# Side-chain swaps in a minibinder against a Mycoplasmatota acyl carrier protein

The target is an acyl carrier protein from Mycoplasmatota.

Target sequence: MKNFYNYNMNKSVKEIVLNELKKYTKKSFGENTLLAELNIDSLDLAEIIIEAEEKFGIEIADEELMKVKTINDIILLIEKSKN

Starting binder: MEEKREEAVKALEEVFDELIEEGEAFAKLYENGGPDEEKAKKFLEEWRKKLREAKKKVAERLGDEEADKLFFHVARQYRKDFRKFLRFLRKYFQ

A model of the two together, with the target as the first chain:
Amino acid sequence: MKNFYNYNMNKSVKEIVLNELKKYTKKSFGENTLLAELNIDSLDLAEIIIEAEEKFGIEIADEELMKVKTINDIILLIEKSKN
Amino acid sequence: MEEKREEAVKALEEVFDELIEEGEAFAKLYENGGPDEEKAKKFLEEWRKKLREAKKKVAERLGDEEADKLFFHVARQYRKDFRKFLRFLRKYFQ
């Protein structure tokens, strides 16, 4: 069993975000892929974040969203906002 | 420049207000039987197109970075309505 409590939580957010992104692009991507490389614009990002906020019961500040450039930025922002 | 930002916010708010009304009307039209997948996809595509066109108009006046900032700000004001509508449509496609 490879799951640790903390590792399992991080993987869960990562898995959810990666699955959501499949709705916006058919390109291959990983955590370090730039959203711009996937043609994910501000509307797409707003939709992704709004769904994540509901799913995880969080609210993300507008200023933090302006800093998002990669998929990992989204994952880390959600993880930070949970606690 | 502050006056132009306020005008852009107001313009975006008007577009969001209109699109939320259209989304509610669309949902109500199918209250007794939901839209088929094709109609839901087409409605969402046009809905997104109108939002992107509104942002583009702001970007033509204020630049891309400011347009993104103002767009996020306004979209977040409407996040409850935006979320409700998106959940309705996404039942018909993922």

All structures and binding changes described here are computational predictions, not laboratory measurements.

## 1. R76Q

Consider R76Q, in the binder's third helix. Arg76 forms salt bridges with target Glu53 and Asp62, hydrogen-bonds to the backbone of Ile60 and lies against Leu65. Relative to the starting design, predicted affinity is lowered. The binder adopts a different pose, with Gln76 bonded to the backbone of target Met66. In this sequence, the arginine's charge probably helps fix the binder's position.

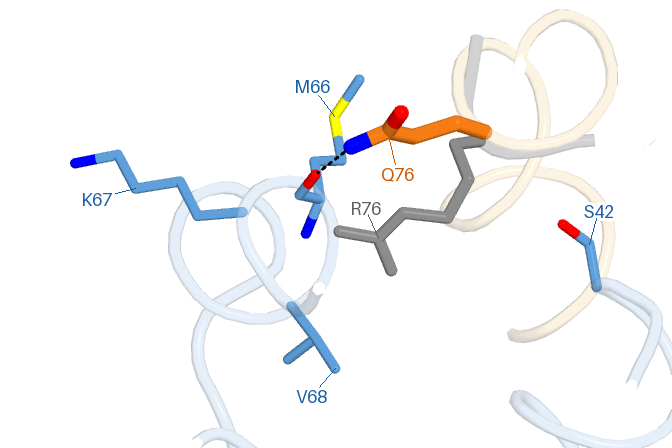
R76Q near target Ser42, Met66, Lys67 and Val68, with the old binder laid onto the new pose; the old side chain is gray, the new one orange and the target blue. Throughout, dashed lines are the polar contacts of just the one model drawn; the discussion ignores those that don't recur across predictions.

## 2. D68A

Binder Asp68, earlier in the same helix, hydrogen-bonds to target Ser42. D68A weakens the predicted association. Ala68 only grazes the serine, and is probably too short to offer a useful contact in place of the bond.

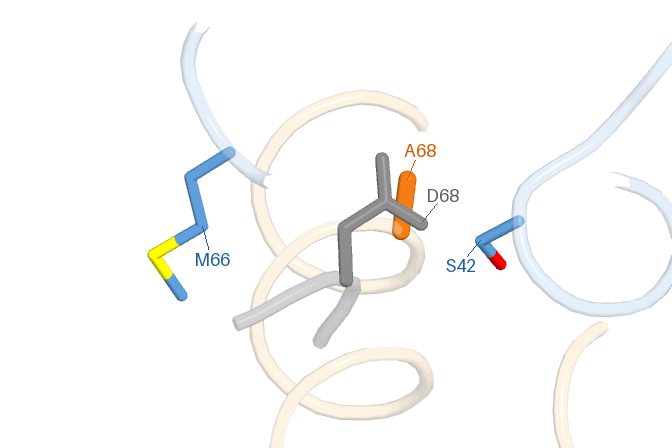
D68A beside target Ser42 and Met66.

## 3. R48T+R83I

Arg48, in the binder's second helix, rests on target Leu43 and pairs with Glu47. Binder Arg83, in the third, contacts target Ile50 and Glu54 and pairs with Glu53. The R48T+R83I mutant loses predicted affinity, and its placement is uncertain. Removing two positive charges opposite an acidic surface may be responsible, but the swaps cannot be judged separately.

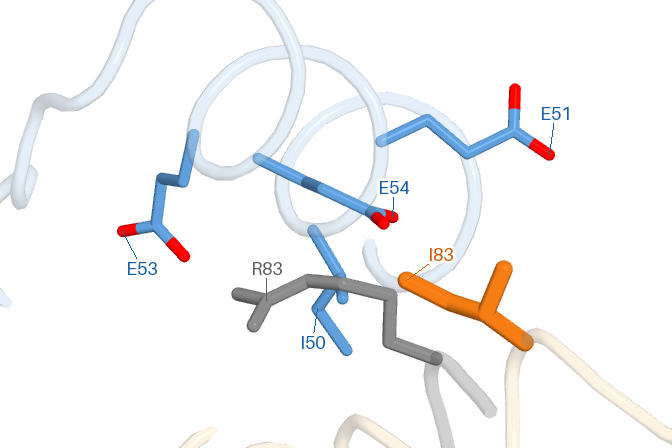
R83I with target Ile50, Glu51, Glu53 and Glu54.

## 4. E65L+D68H

Consider E65L+D68H. Binder Glu65 skims target Met66, while binder Asp68 bonds to target Ser42. Against the best design so far, still the original, modelled affinity falls. Both new side chains reach target Met66, and His68 keeps the serine bond. However, binder Arg76 loses packing against target Asp62 and Leu65, and binder Arg83 loses its salt bridge. These distant losses may outweigh the local gains.

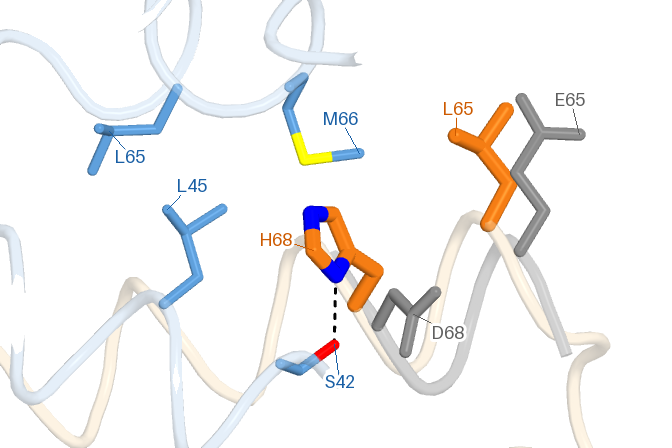
E65L+D68H among target Ser42, Leu45, Leu65 and Met66.

## 5. R52D+R76P

Binder Arg52, in the second helix, pairs with target Asp41 and Asp44 and covers Leu43; binder Arg76 bridges target Glu53 and Asp62. R52D+R76P greatly weakens the predicted association, and no reliable pose emerges. Both swaps are plausible causes: aspartate brings negative charge toward two target carboxylates, while proline interrupts helical hydrogen bonding.

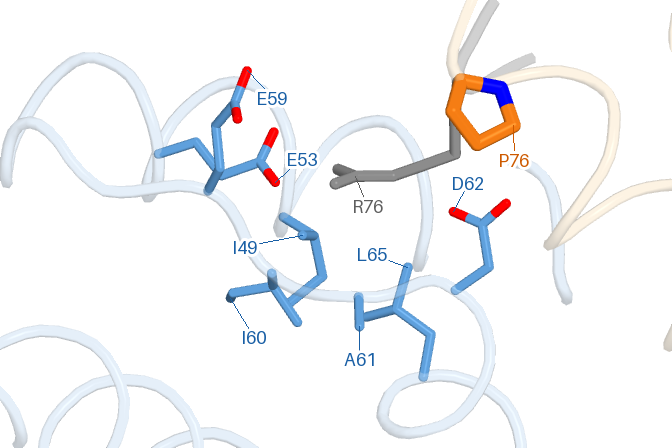
R76P laid onto the earlier design's pose, near target Glu53, Ile60, Asp62 and Leu65.

## 6. F71M+R83Y

Binder Phe71 sits against target Ser42 and Leu43, and binder Arg83 spans target Ile50, Glu53 and Glu54. The F71M+R83Y mutant roughly keeps its predicted affinity and is not carried forward. Met71 makes only glancing contact, and Tyr83 leans on target Glu54. Neither original side chain seems indispensable, despite the contacts given up.

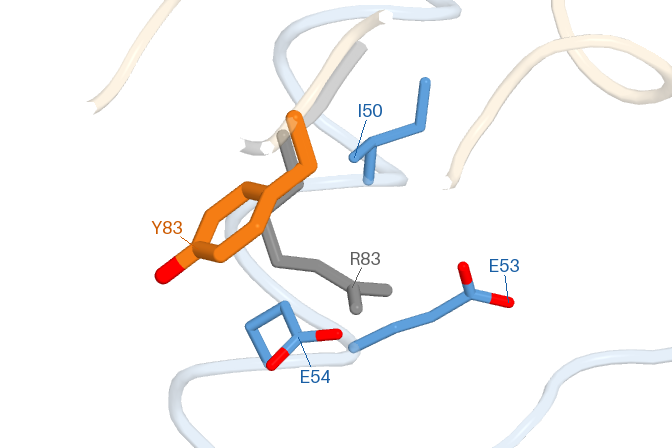
R83Y facing target Ile50, Glu53 and Glu54.

## 7. R79Y+R83M

Consider R79Y+R83M, on successive turns of the binder's third helix. Both arginines touch target Ile50, with Arg79 pairing with target Glu59 and Arg83 with target Glu53. Predicted affinity is lowered, and the binding geometry is unresolved. Since the preceding mutant tolerates losing Arg83, suspicion falls more on position 79.

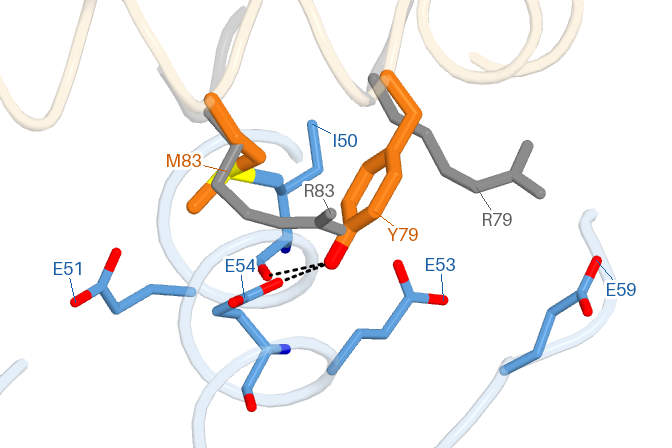
R79Y+R83M near target Ile50, Glu53, Glu54 and Glu59.

## 8. F71V+R79D

Binder Phe71 covers target Ser42 and Leu43, while binder Arg79 contacts target Ile50 and Glu59. F71V+R79D sharply weakens the computed association, leaving no trustworthy pose. Asp79 would probably be repelled by the nearby target glutamates, and the smaller valine may also leave a gap.

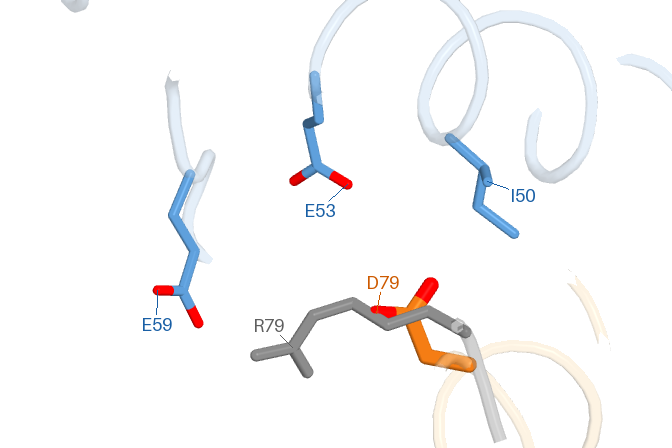
R79D opposite target Ile50, Glu53 and Glu59.

## 9. K55E+D68N

Binder Lys55 and Asp68 hydrogen-bond to target Ser42 from different helices. The K55E+D68N mutant retains about the same predicted affinity and is set aside. Glu55 preserves a serine bond, Asn68 settles against target Met66, and binder His73 gains a bond to target Asp62. The neutral serine can donate or accept hydrogen bonds, which may explain its tolerance of a charge reversal.

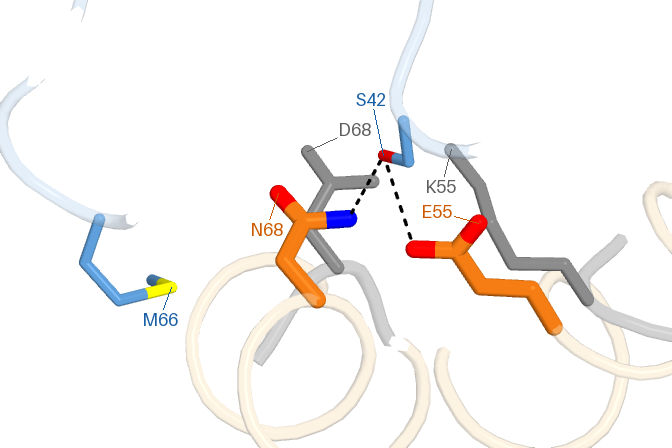
K55E+D68N around target Ser42 and Met66.

## 10. W47Q+E65V

Consider W47Q+E65V. Binder Trp47 and Glu65 only brush target Glu47 and Met66, respectively. Predicted affinity is neither appreciably raised nor lowered, so the starting design stays. Gln47 makes no lasting contact and Val65 remains marginal, suggesting that both positions are peripheral.

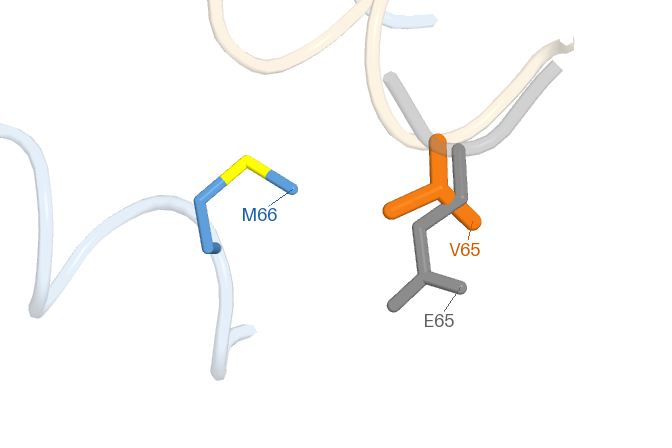
E65V next to target Met66.

## 11. R90F

Near the end of the binder's third helix, Arg90 pairs with target Glu20 and Glu51 but also approaches the positive Lys23. R90F strengthens the predicted association and becomes the best design so far. Phe90 lies against target Glu51. Relief of like-charge repulsion, together with packing by the ring, probably outweighs the lost salt bridges.

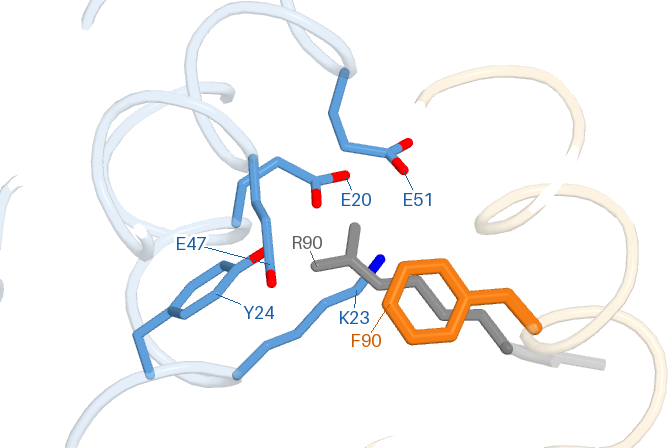
R90F among target Glu20, Lys23, Tyr24, Glu47 and Glu51.

## 12. K69R+R83A

Binder Lys69 rests on target Met66, and binder Arg83 now touches target Ile50 and pairs with Glu53. The K69R+R83A mutant gains predicted affinity, and both swaps are retained. Arg69 keeps the methionine contact, while Ala83 fits against target Glu54. A compact, helix-favoring residue may suit position 83, although the contacts do not show which swap helps.

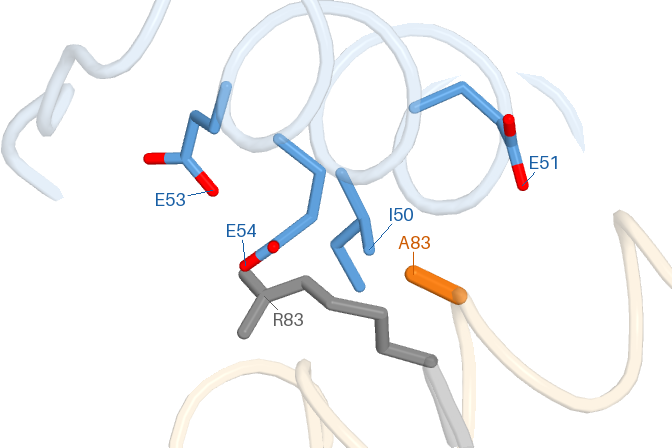
R83A beside target Ile50, Glu51, Glu53 and Glu54.

## 13. R76Q+F82M

Consider R76Q+F82M. Binder Arg76 still bonds to target Glu53, Asp62 and the Ile60 backbone, and binder Phe82 lies across target Glu47 and Ile50. Relative to the best design so far, predicted affinity is raised, and both swaps are adopted. Met82 keeps the contact with target Ile50, while Gln76 lightly touches several target residues, including Ile49, Glu53 and Leu65.

The contacts offer no clear explanation. R76Q alone is unfavorable in the starting design, so either F82M compensates or the intervening swaps change what position 76 needs.

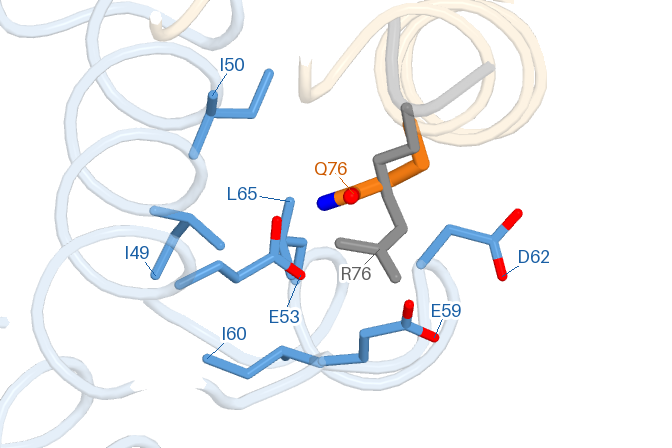
R76Q with target Ile49, Ile50, Glu53, Ile60, Asp62 and Leu65.

## 14. F72I+L89I

Binder Phe72 spreads over target Ser42, Leu45, Ala46, Leu65 and Met66, whereas binder Leu89 has no persistent target contact. F72I+L89I strengthens the modelled association and is carried forward. Ile72 meets target Ser42, Asp62 and Leu65, and binder Gln76 gains a hydrogen bond to target Glu53. The smaller side chain may let the helix seat better, though Ile89, still away from the target, could contribute indirectly.

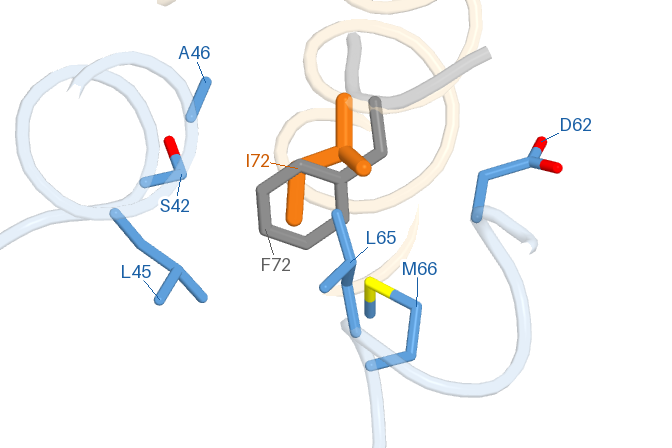
F72I among target Ser42, Leu45, Ala46, Asp62, Leu65 and Met66.

## 15. R79Y

Binder Arg79 now forms salt bridges with both target Glu53 and Glu59 while lying against Ile50. The R79Y mutant loses much of its predicted affinity, and no dependable pose is found. This single swap points to Arg79 as an anchor: a neutral ring cannot balance the two carboxylates. That reading also fits both earlier mutants at this position.

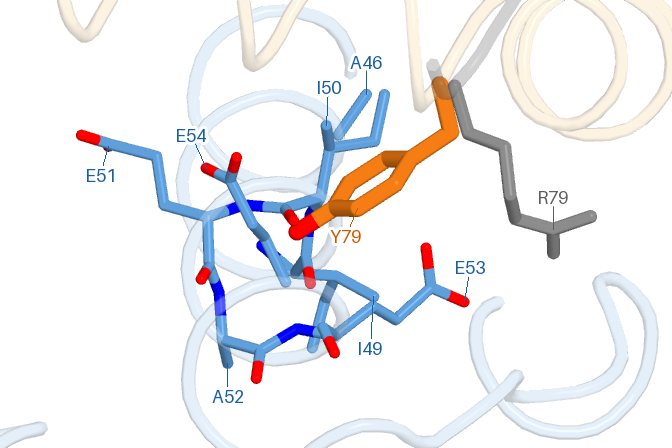
R79Y laid onto the earlier design's pose, near target Ile49, Ile50, Glu53 and Glu54.

## 16. R52M+F90Y

Consider R52M+F90Y. Binder Arg52 pairs with target Asp41 and Asp44, and binder Phe90 now rests on target Lys23 and Glu51. Computed affinity is greatly lowered. Met52 touches target Asp41 and Leu43 but cannot form salt bridges, while Tyr90 sits only loosely against the target. The lost charge pairing is a likely cause, though the added hydroxyl may share the cost.

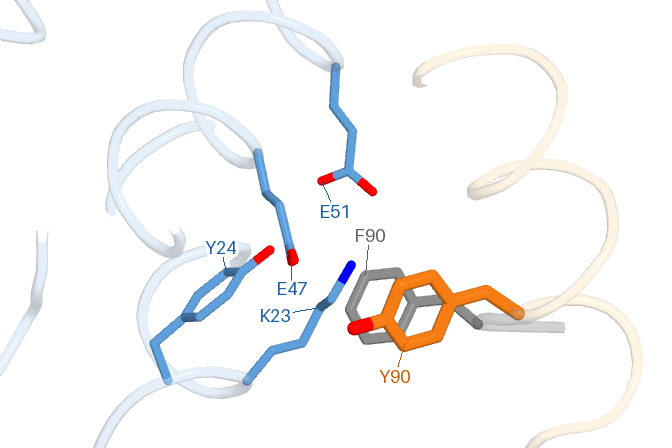
F90Y near target Lys23, Tyr24, Glu47 and Glu51.

## 17. L86A+F90Y

Binder Leu86 lies against target Glu47 and Glu51, one turn from the contact of binder Phe90 with target Lys23 and Glu51. L86A+F90Y weakens the predicted association. Ala86 scarcely reaches the target, and Tyr90 holds no stable contact. Together, the swaps appear to loosen this end of the helix.

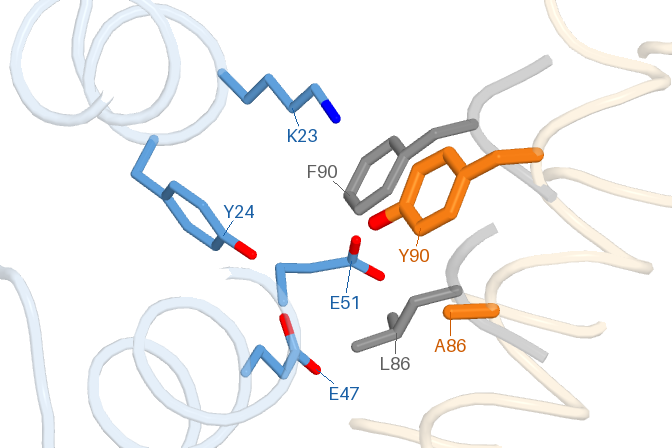
L86A+F90Y opposite target Lys23, Tyr24, Glu47 and Glu51.

## 18. W47F+A83L

Binder Trp47 grazes target Glu47, and binder Ala83 sits against target Glu54. The W47F+A83L mutant loses predicted affinity. Phe47 stays clear of the target, while Leu83 reaches target Ile50, Glu51 and Glu54. Its bulk may displace its neighbors: binder Leu86 loses contact with target Glu51, and binder Arg87 switches its salt bridge from target Glu54 to Glu51.

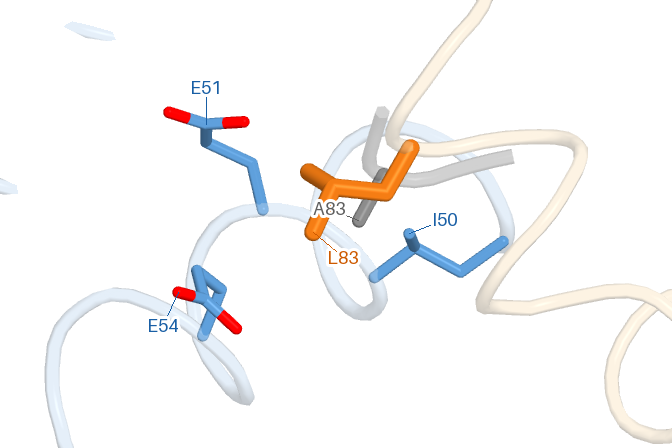
A83L against target Ile50, Glu51 and Glu54.

## 19. L86N

Consider L86N, which replaces the binder leucine lying on target Glu47 and Glu51. Relative to the best design so far, predicted affinity is lowered. Asn86 hardly touches target Glu47, binder Phe90 loses contact with target Glu51, and binder Arg87 again changes partners. Leucine probably suits the site by covering the glutamates' nonpolar stems, which asparagine does poorly.

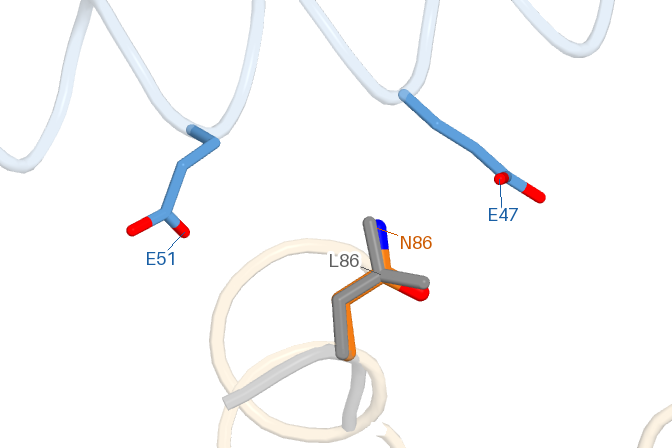
L86N beside target Glu47 and Glu51.

## What the target wants from a binder

The best design overall is mutant 14, carrying K69R+F72I+R76Q+F82M+R83A+L89I+R90F. It is predicted to bind far better than the starting design, with a confidently modelled interface.

Final binder: MEEKREEAVKALEEVFDELIEEGEAFAKLYENGGPDEEKAKKFLEEWRKKLREAKKKVAERLGDEEADRLFIHVAQQYRKDMAKFLRFIFKYFQ

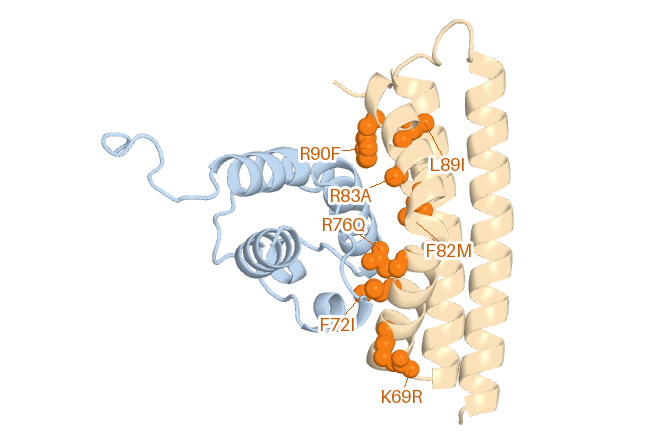
The final complex, with the target pale blue, the binder pale orange and side chains that differ from the start shown as orange spheres.

The predictions favor positive charge at selected acidic sites. Binder Arg79, between target Glu53 and Glu59, has the clearest support, followed by binder Arg52 at target Asp41 and Asp44. Binder Arg48 and Arg87 add salt bridges to target Glu47 and Glu54.

Elsewhere, they favor well-fitted nonpolar side chains. Binder Leu51 and Phe71 cover target Leu43, binder Ile72 meets target Leu65, and binder Met82 meets target Ile50. Binder Leu86 and Phe90, each supported by a single swap, pack around target Glu51. Polar residues complete the interface: binder Lys55 and Asp68 bond to target Ser42, binder His73 to target Asp62, and binder Gln76 to target Glu53 and the Ile60 backbone.

The predictions argue against removing the charge at binder position 52 or 79, trimming 68 to alanine, shortening 86, or placing positive charge near target Lys23. On evidence from paired swaps only, they also disfavor proline at binder position 76 and tyrosine at 90, and prefer alanine to leucine at 83. More contacts do not reliably mean better predicted binding, and a swap's value may depend on the sequence around it.